Minibinder design against Pseudomonas antirepressor protein Ant

The target is an antirepressor protein Ant N-terminal domain-containing protein from Pseudomonas.

Target sequence: MSAVQQLISVPFYEDTVVLLGQDDHPYVAMKSVVSNMGLDWKSQHVKLKANSDRWGMVEITTPSVGGPQISSCLPLRKLASWLMTISPNKVKPELRDKIVRYQNECDDALWDYWIKGSATRPGAQPVNQRIAMSRHRLALGKELLRTRDAGMRQMIHQQLDEVSRAMGLPTPAIDSLGYAAPAVPDVLAEFWAALAVLEQKGVAYNHASNANVLAINLPEISRLLIEHGQPLRVDNTLKQALWQSPAPRCLRKNHPVTSQHTGKSVRCWVFEQPTT

Starting binder: GIDELPLSIPFLYKGIPAIADVNLDKKFGVKVFVYPKEYEDDDNMEVIEKLSKLFDPDLIKELIDAVERFKKDPNQTVEELEAELLAIAEKYN

A model of the two together, with the target as the first chain:
Amino acid sequence: MSAVQQLISVPFYEDTVVLLGQDDHPYVAMKSVVSNMGLDWKSQHVKLKANSDRWGMVEITTPSVGGPQISSCLPLRKLASWLMTISPNKVKPELRDKIVRYQNECDDALWDYWIKGSATRPGAQPVNQRIAMSRHRLALGKELLRTRDAGMRQMIHQQLDEVSRAMGLPTPAIDSLGYAAPAVPDVLAEFWAALAVLEQKGVAYNHASNANVLAINLPEISRLLIEHGQPLRVDNTLKQALWQSPAPRCLRKNHPVTSQHTGKSVRCWVFEQPTT
Amino acid sequence: GIDELPLSIPFLYKGIPAIADVNLDKKFGVKVFVYPKEYEDDDNMEVIEKLSKLFDPDLIKELIDAVERFKKDPNQTVEELEAELLAIAEKYN
């Protein structure tokens, strides 16, 4: 029955021998580790064996050319804790800076675990966190693709930029993921400008007798605009824009207004306007 | 002085969605038109006038009288008038 030996590089010693125990957990053959660090094996072996509840040392038998060999092994998960007990001054000089750096990194990991609730190696991200961010980024991109409102598109794109930068990925351009609907105020500006031309020419189009009110009949306005060289389509897009006009504010659509010009009722779009 | 007051009151007339449009004008006084809601986008005032004549003339009269009382009452608010107009219209459901 042959054991499968694996070489696993530990942070400070690349030739560590790792063996599987009978419990299928990894163990480290400690004699070579201790000796290669310049420490006394007998002294370390006594210390490790004296406190078996803490260290969990086991003896693992492996076949060799000269017959079975017995190795005193430490559970791999205990190796970092054992290294924390080592005085840097007792190891080989070329390893001292490595040992101190490793001990400091372990201190930081323990601090993060107990105070911050988790510990992560520098430069690593948890796989599940990366999956969640990737899903969120994709969802933001899909939402941007289907959103037509320009303001909402900017808000979504800002979030897409934030998550993309957090992932170290380029942010897609806002216009590479769909496009905004055309702005409604341009249609309104055209309409009010055309109406100002009628006003300048002295055309009587306002049916309201109150100077603070604008009451216009849209079929009449369309005819008047054509007659005065200002053709403009009065369509559903313009009507929606008029209904939502904030200045002048639309008060009513198709409300009966008694015309100041005829004394007869006319169906008017009614707007609030200040007097001049 | 009396300014233009464009009020629009949606209601049910014998189960049919309808609109009462009220106008108070300084020069021309109080006018009321009642018509089915399905005609709210019809630009043709002659159609609205004909439809309004098919409603109970007592409804029209009560709405006019309510606005006339509002003209004479300096303490009545527009919101109170709207509530009164709706209450009158609801009697004809």

All structures and binding outcomes here are computed predictions, not measurements.

1. The first candidate changes binder Glu4 to Gln and Asp43 to Glu, both in loops. Glu4 rests against target Asn210, while Asp43 contacts target Pro219 and hydrogen-bonds to Asn254. Predicted affinity rises, and this becomes the parent. Gln4 only grazes the target. Glu43 keeps Pro219 and trades Asn254 for a salt bridge with target Lys239. The longer acid's reach may explain the gain, though neither mutation is tested alone.

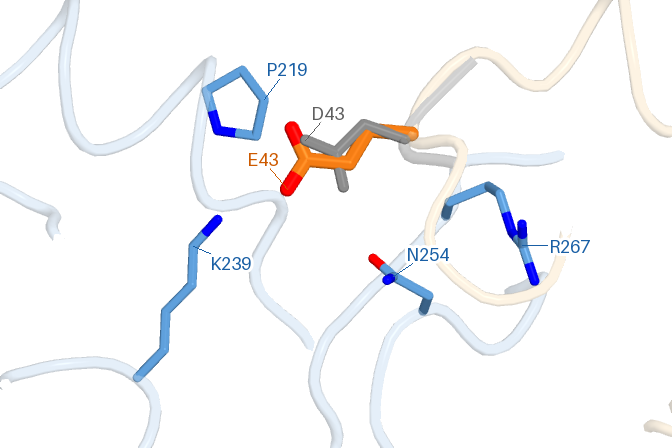
Asp43 to Glu near target Pro219, Lys239 and Asn254, with the old side chain gray, the new one orange and target residues blue. Only one of the repeated predictions is pictured each time, with dashes for its possible hydrogen bonds; the description keeps to bonds found in a majority of the models.

2. Binder Ser8, which lies against target Arg252 from the first strand, becomes Ile. The mutation is predicted to diminish binding. Ile8 still meets Arg252, but hydrogen bonds rearrange: binder Pro6, Val22 and Asp25 lose theirs as others form. The branched side chain may nudge the strands out of position.

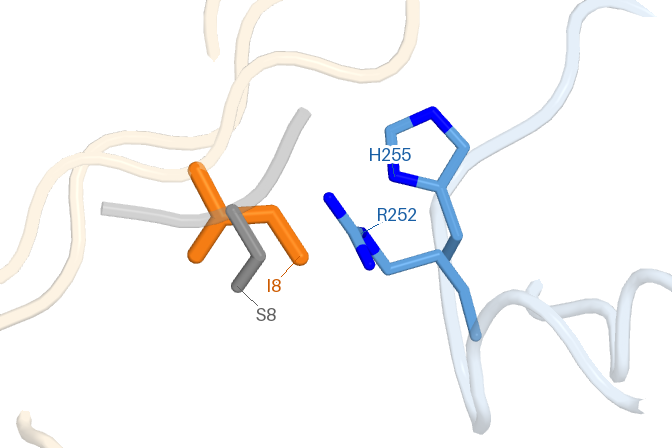
Ser8 to Ile beside target Arg252 and His255.

3. This candidate changes binder Tyr39 to Asp and Asp42 to Glu. Both loop residues hydrogen-bond to target Arg267 through their backbones. Predicted affinity falls. Glu42 keeps its bond, whereas Asp39 only brushes Arg267. Loop shape may matter more here than added negative charge.

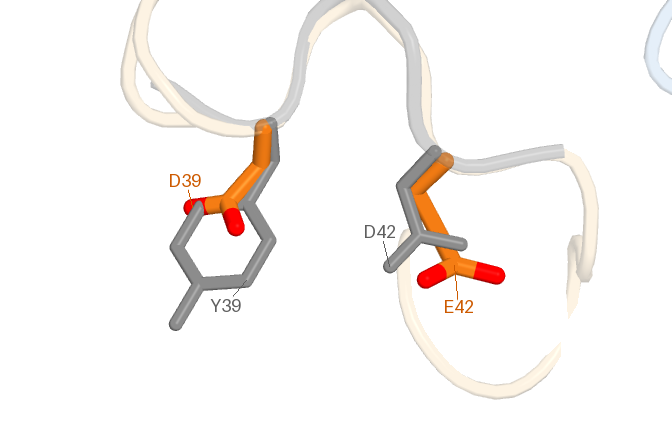
Tyr39 to Asp and Asp42 to Glu, with the old binder overlaid on the new pose and no target residue near enough to draw.

4. Binder Gln4, loosely touching the target around Asn210, becomes Asn, and Phe28, covering target Thr258, Ser259 and Gln260 from the third strand, becomes Leu. The pair is predicted to be deleterious. Asn4 settles against Asn210, but Leu28 retains only Thr258. Losing the ring's broad surface is a plausible cause.

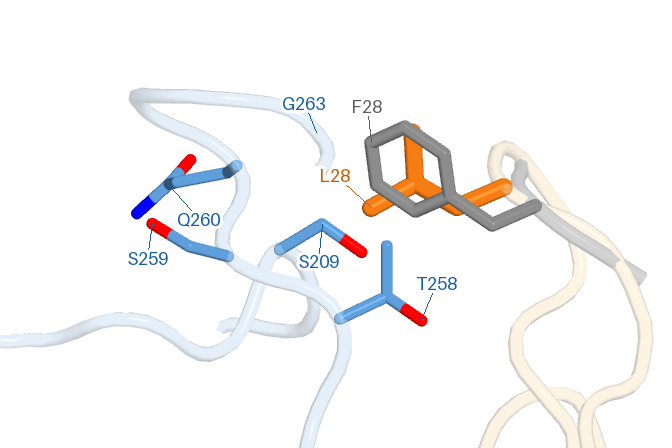
Phe28 to Leu near target Thr258, Ser259 and Gln260.

5. The mutations are binder Leu7 to Met and Met45 to Tyr. Leu7, in the first strand, skims target Arg252 and His255; Met45, in the first helix, nestles against target Pro256, Ser265 and Arg267. Predicted affinity falls sharply. The binder has no reliable placement, so new contacts cannot be read. A rigid ring may not fit where flexible methionine does, but Met7 could also be responsible.

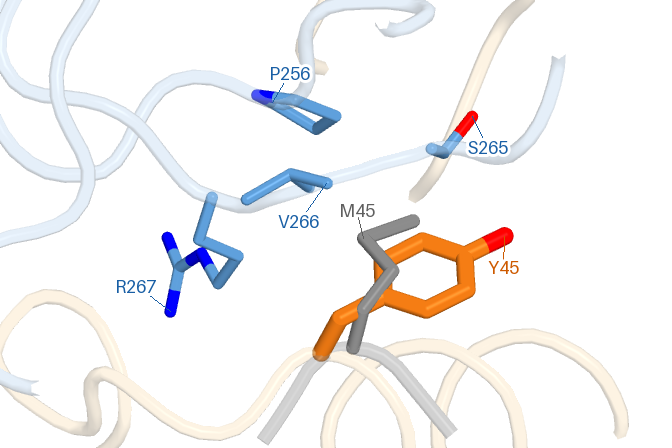
Met45 to Tyr with target Pro256, Ser265, Val266 and Arg267.

6. Binder Asp3, a loop residue against target Asn210, becomes Ser, and helical Glu49, at the fringe of target Ser265, becomes Thr. The changes are predicted to be neutral, and the parent stays. Ser3 only grazes Asn210 and Thr49 makes no lasting contact, suggesting that both positions are peripheral.

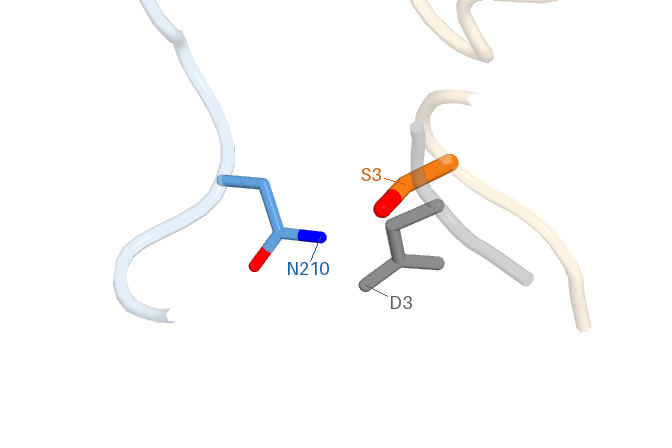
Asp3 to Ser beside target Asn210.

7. Binder Pro6 becomes Phe. In the first strand, the proline touches target Arg252 and His255 and hydrogen-bonds to Arg252 through its backbone. The mutation is predicted to boost binding and is carried forward. Phe6 keeps the backbone bond and His255 while reaching target Val213, Val257 and Val270. The ring probably buries a hydrophobic patch that proline is too small to cover.

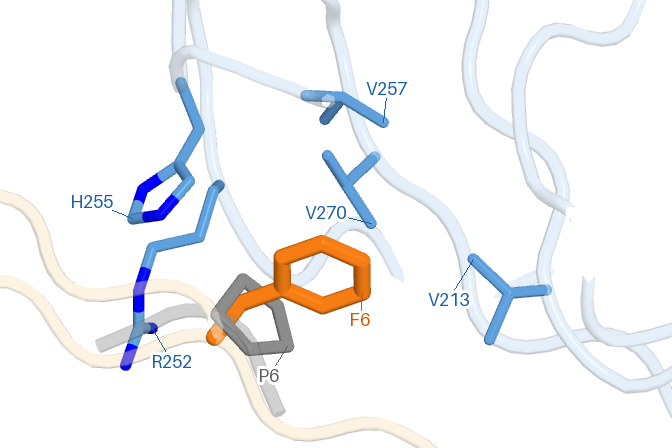
Pro6 to Phe among target Val213, Arg252, His255, Val257 and Val270.

8. Binder Gln4, now resting against target Asn210, becomes Asp. Predicted affinity is essentially unchanged, so Gln4 is retained. Asp4 hydrogen-bonds to Asn210, but binder Val22 and Asp25 lose their bonds to target His255 and Ser209. The gain and losses may cancel.

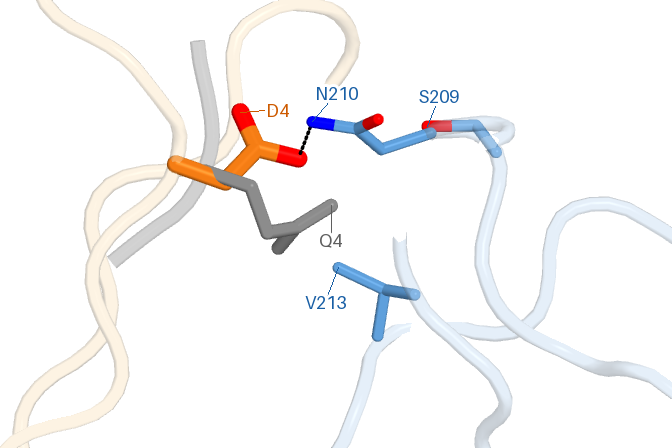
Gln4 to Asp near target Ser209, Asn210 and Val213.

9. This candidate changes binder Asp3 to Arg and Phe6 to Tyr. Asp3 is in faint contact with target Asn210, and Phe6 covers the target's valine patch and His255. Predicted binding holds about level, and the parent stays. Arg3 finds no steady partner, while Tyr6 reproduces the contacts of Phe6. The ring appears to be what counts, with no evident benefit from the hydroxyl.

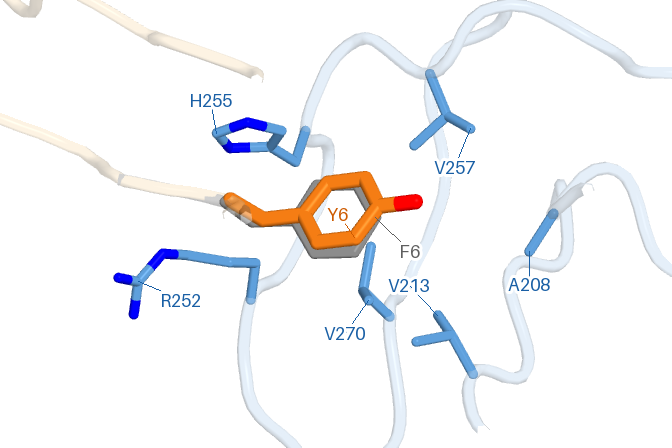
Phe6 to Tyr among target Val213, His255, Val257 and Val270.

10. Binder Ser8, against target Arg252, becomes Pro, and Asn23, lightly touching target His255 through Thr258 from the second strand, becomes Thr. Together they are predicted to stabilize the complex, giving a new parent. Pro8 keeps the Arg252 contact, and Thr23 hydrogen-bonds to target His255 and the backbone of Pro256. Binder Gln4 and Glu43 also gain bonds to target Asn210 and Asn217. Threonine suits strands and proline restricts the backbone, so either could help hold the binding shape.

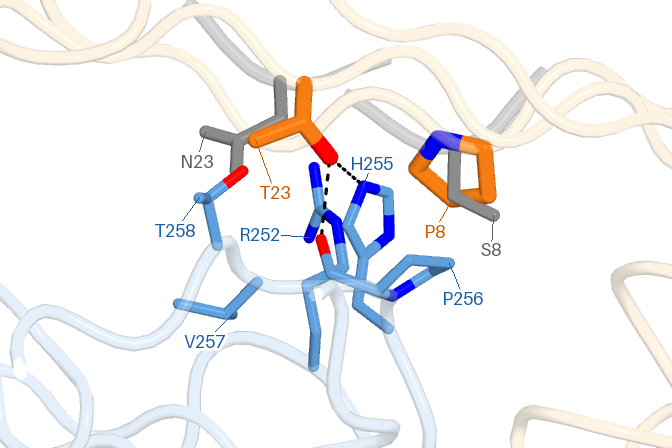
Ser8 to Pro and Asn23 to Thr near target Arg252, His255 and Pro256.

11. The mutations are binder Phe28 to His and Glu43 to Ile. Phe28 spans target Thr258 to Gln260; Glu43 contacts target Asn217 and Pro219 and pairs with Lys239. Predicted affinity is much lower. His28 keeps only Thr258, as Leu28 did, and Ile43 keeps only Pro219. Reduced ring coverage and the missing salt bridge may both contribute.

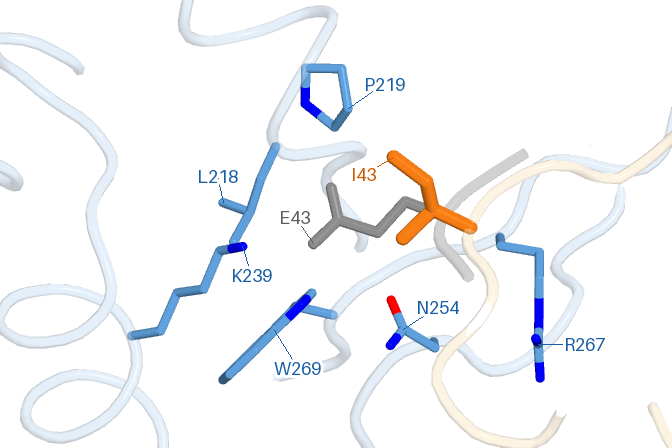
Glu43 to Ile near target Pro219 and Lys239.

12. In the loop, binder Glu40, whose backbone bonds to target Asn254, becomes Gln, and Glu43, the partner of target Lys239, becomes Leu. This is predicted to destabilize the complex. Both new residues make backbone bonds to target Arg267, while binder Tyr39 and Asp42 lose theirs and Asp21 loses its salt bridge to it. Without the Lys239 anchor, the loop may slip, although Gln40 could share the blame.

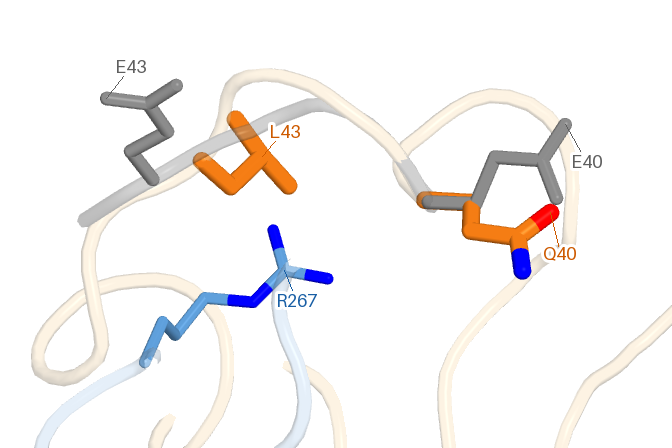
Glu40 to Gln and Glu43 to Leu near target Arg267, with the old binder overlaid on the new pose.

13. Binder Leu7, skimming target Arg252 and His255, becomes Asp, and loop residue Asn44, grazing target Arg267, becomes Gln. Predicted affinity is lower. Gln44 stays marginal and Asp7 forms a salt bridge with Arg252, but the pose shifts. Binder Ile2 moves onto target Val257 and Val270, while Phe6 loses target Val213 and Gln4 leaves target Asn210. The new charge pair apparently does not repay the disturbed packing.

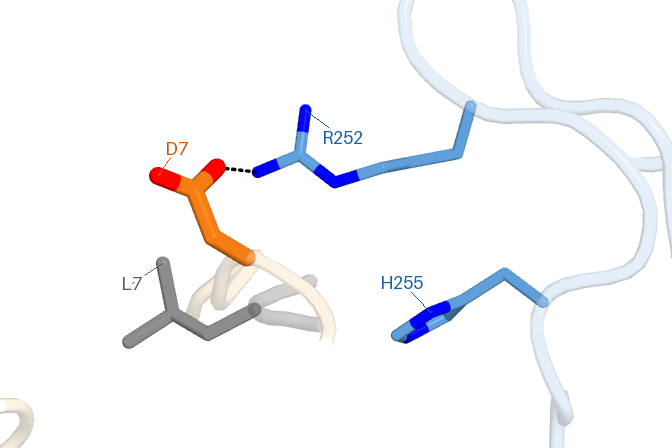
Leu7 to Asp beside target Arg252 and His255.

14. This candidate changes binder Phe6 to Ile and Asp25 to Asn. Phe6 covers the target's valine patch, and Asp25 hydrogen-bonds to target Ser209 from the second strand. The pair is predicted to be strongly deleterious. Asn25 keeps its bond, but Ile6 misses target Val213 and Val257 and loses the backbone bond to Arg252. Like proline, isoleucine seems too short for the patch, though the lost charge at position 25 may also matter.

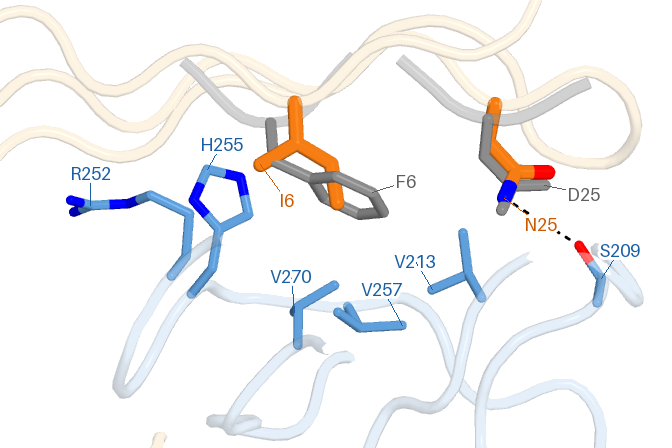
Phe6 to Ile and Asp25 to Asn near target Ser209, Val213, Val257 and Val270.

The best design is candidate 10, which carries Glu4 to Gln, Pro6 to Phe, Ser8 to Pro, Asn23 to Thr and Asp43 to Glu. Its predicted affinity is far higher than that of the starting binder, and its interface is modelled with confidence.

Final binder: GIDQLFLPIPFLYKGIPAIADVTLDKKFGVKVFVYPKEYEDDENMEVIEKLSKLFDPDLIKELIDAVERFKKDPNQTVEELEAELLAIAEKYN

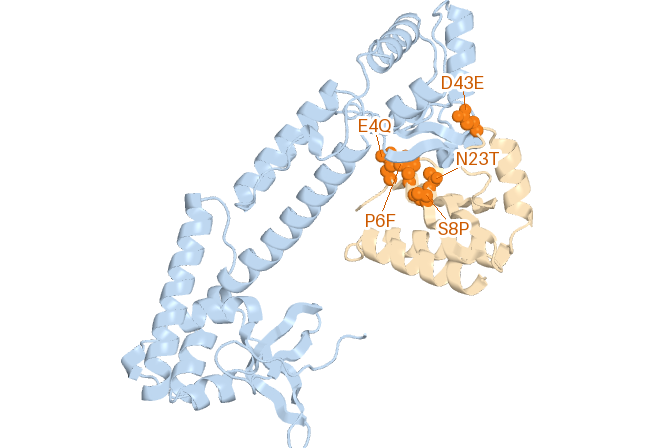
The final complex, with the target pale blue, the binder pale orange and side chains that differ from the start as orange spheres.

The predictions favor a binder that lies along the target's strands from Arg252 to Val270. The clearest preference is an aromatic ring at binder position 6, Phe or Tyr, over target Val213, His255, Val257 and Val270. Evidence from paired mutations also favors Glu43 reaching target Lys239, Phe28 covering target Thr258 to Gln260, and flexible Met45 against target Pro256, Ser265 and Arg267. Pro8 and Thr23 are favored together, with the threonine hydrogen-bonding to target His255 and Pro256. The binder's loop from Tyr39 to Glu43 is best left in the shape that lets its backbone bond to target Asn217, Asn254 and Arg267, while binder positions 3 and 49 appear tolerant.

The predictions disfavor Ile at binder position 8 and, with the caveat that each came with a second mutation, Ile at 6, Met or Asp at 7, Leu or His at 28, Asp at 39, hydrophobic residues at 43 and Tyr at 45. A new hydrogen bond or salt bridge is not expected to help if it displaces contacts already in place.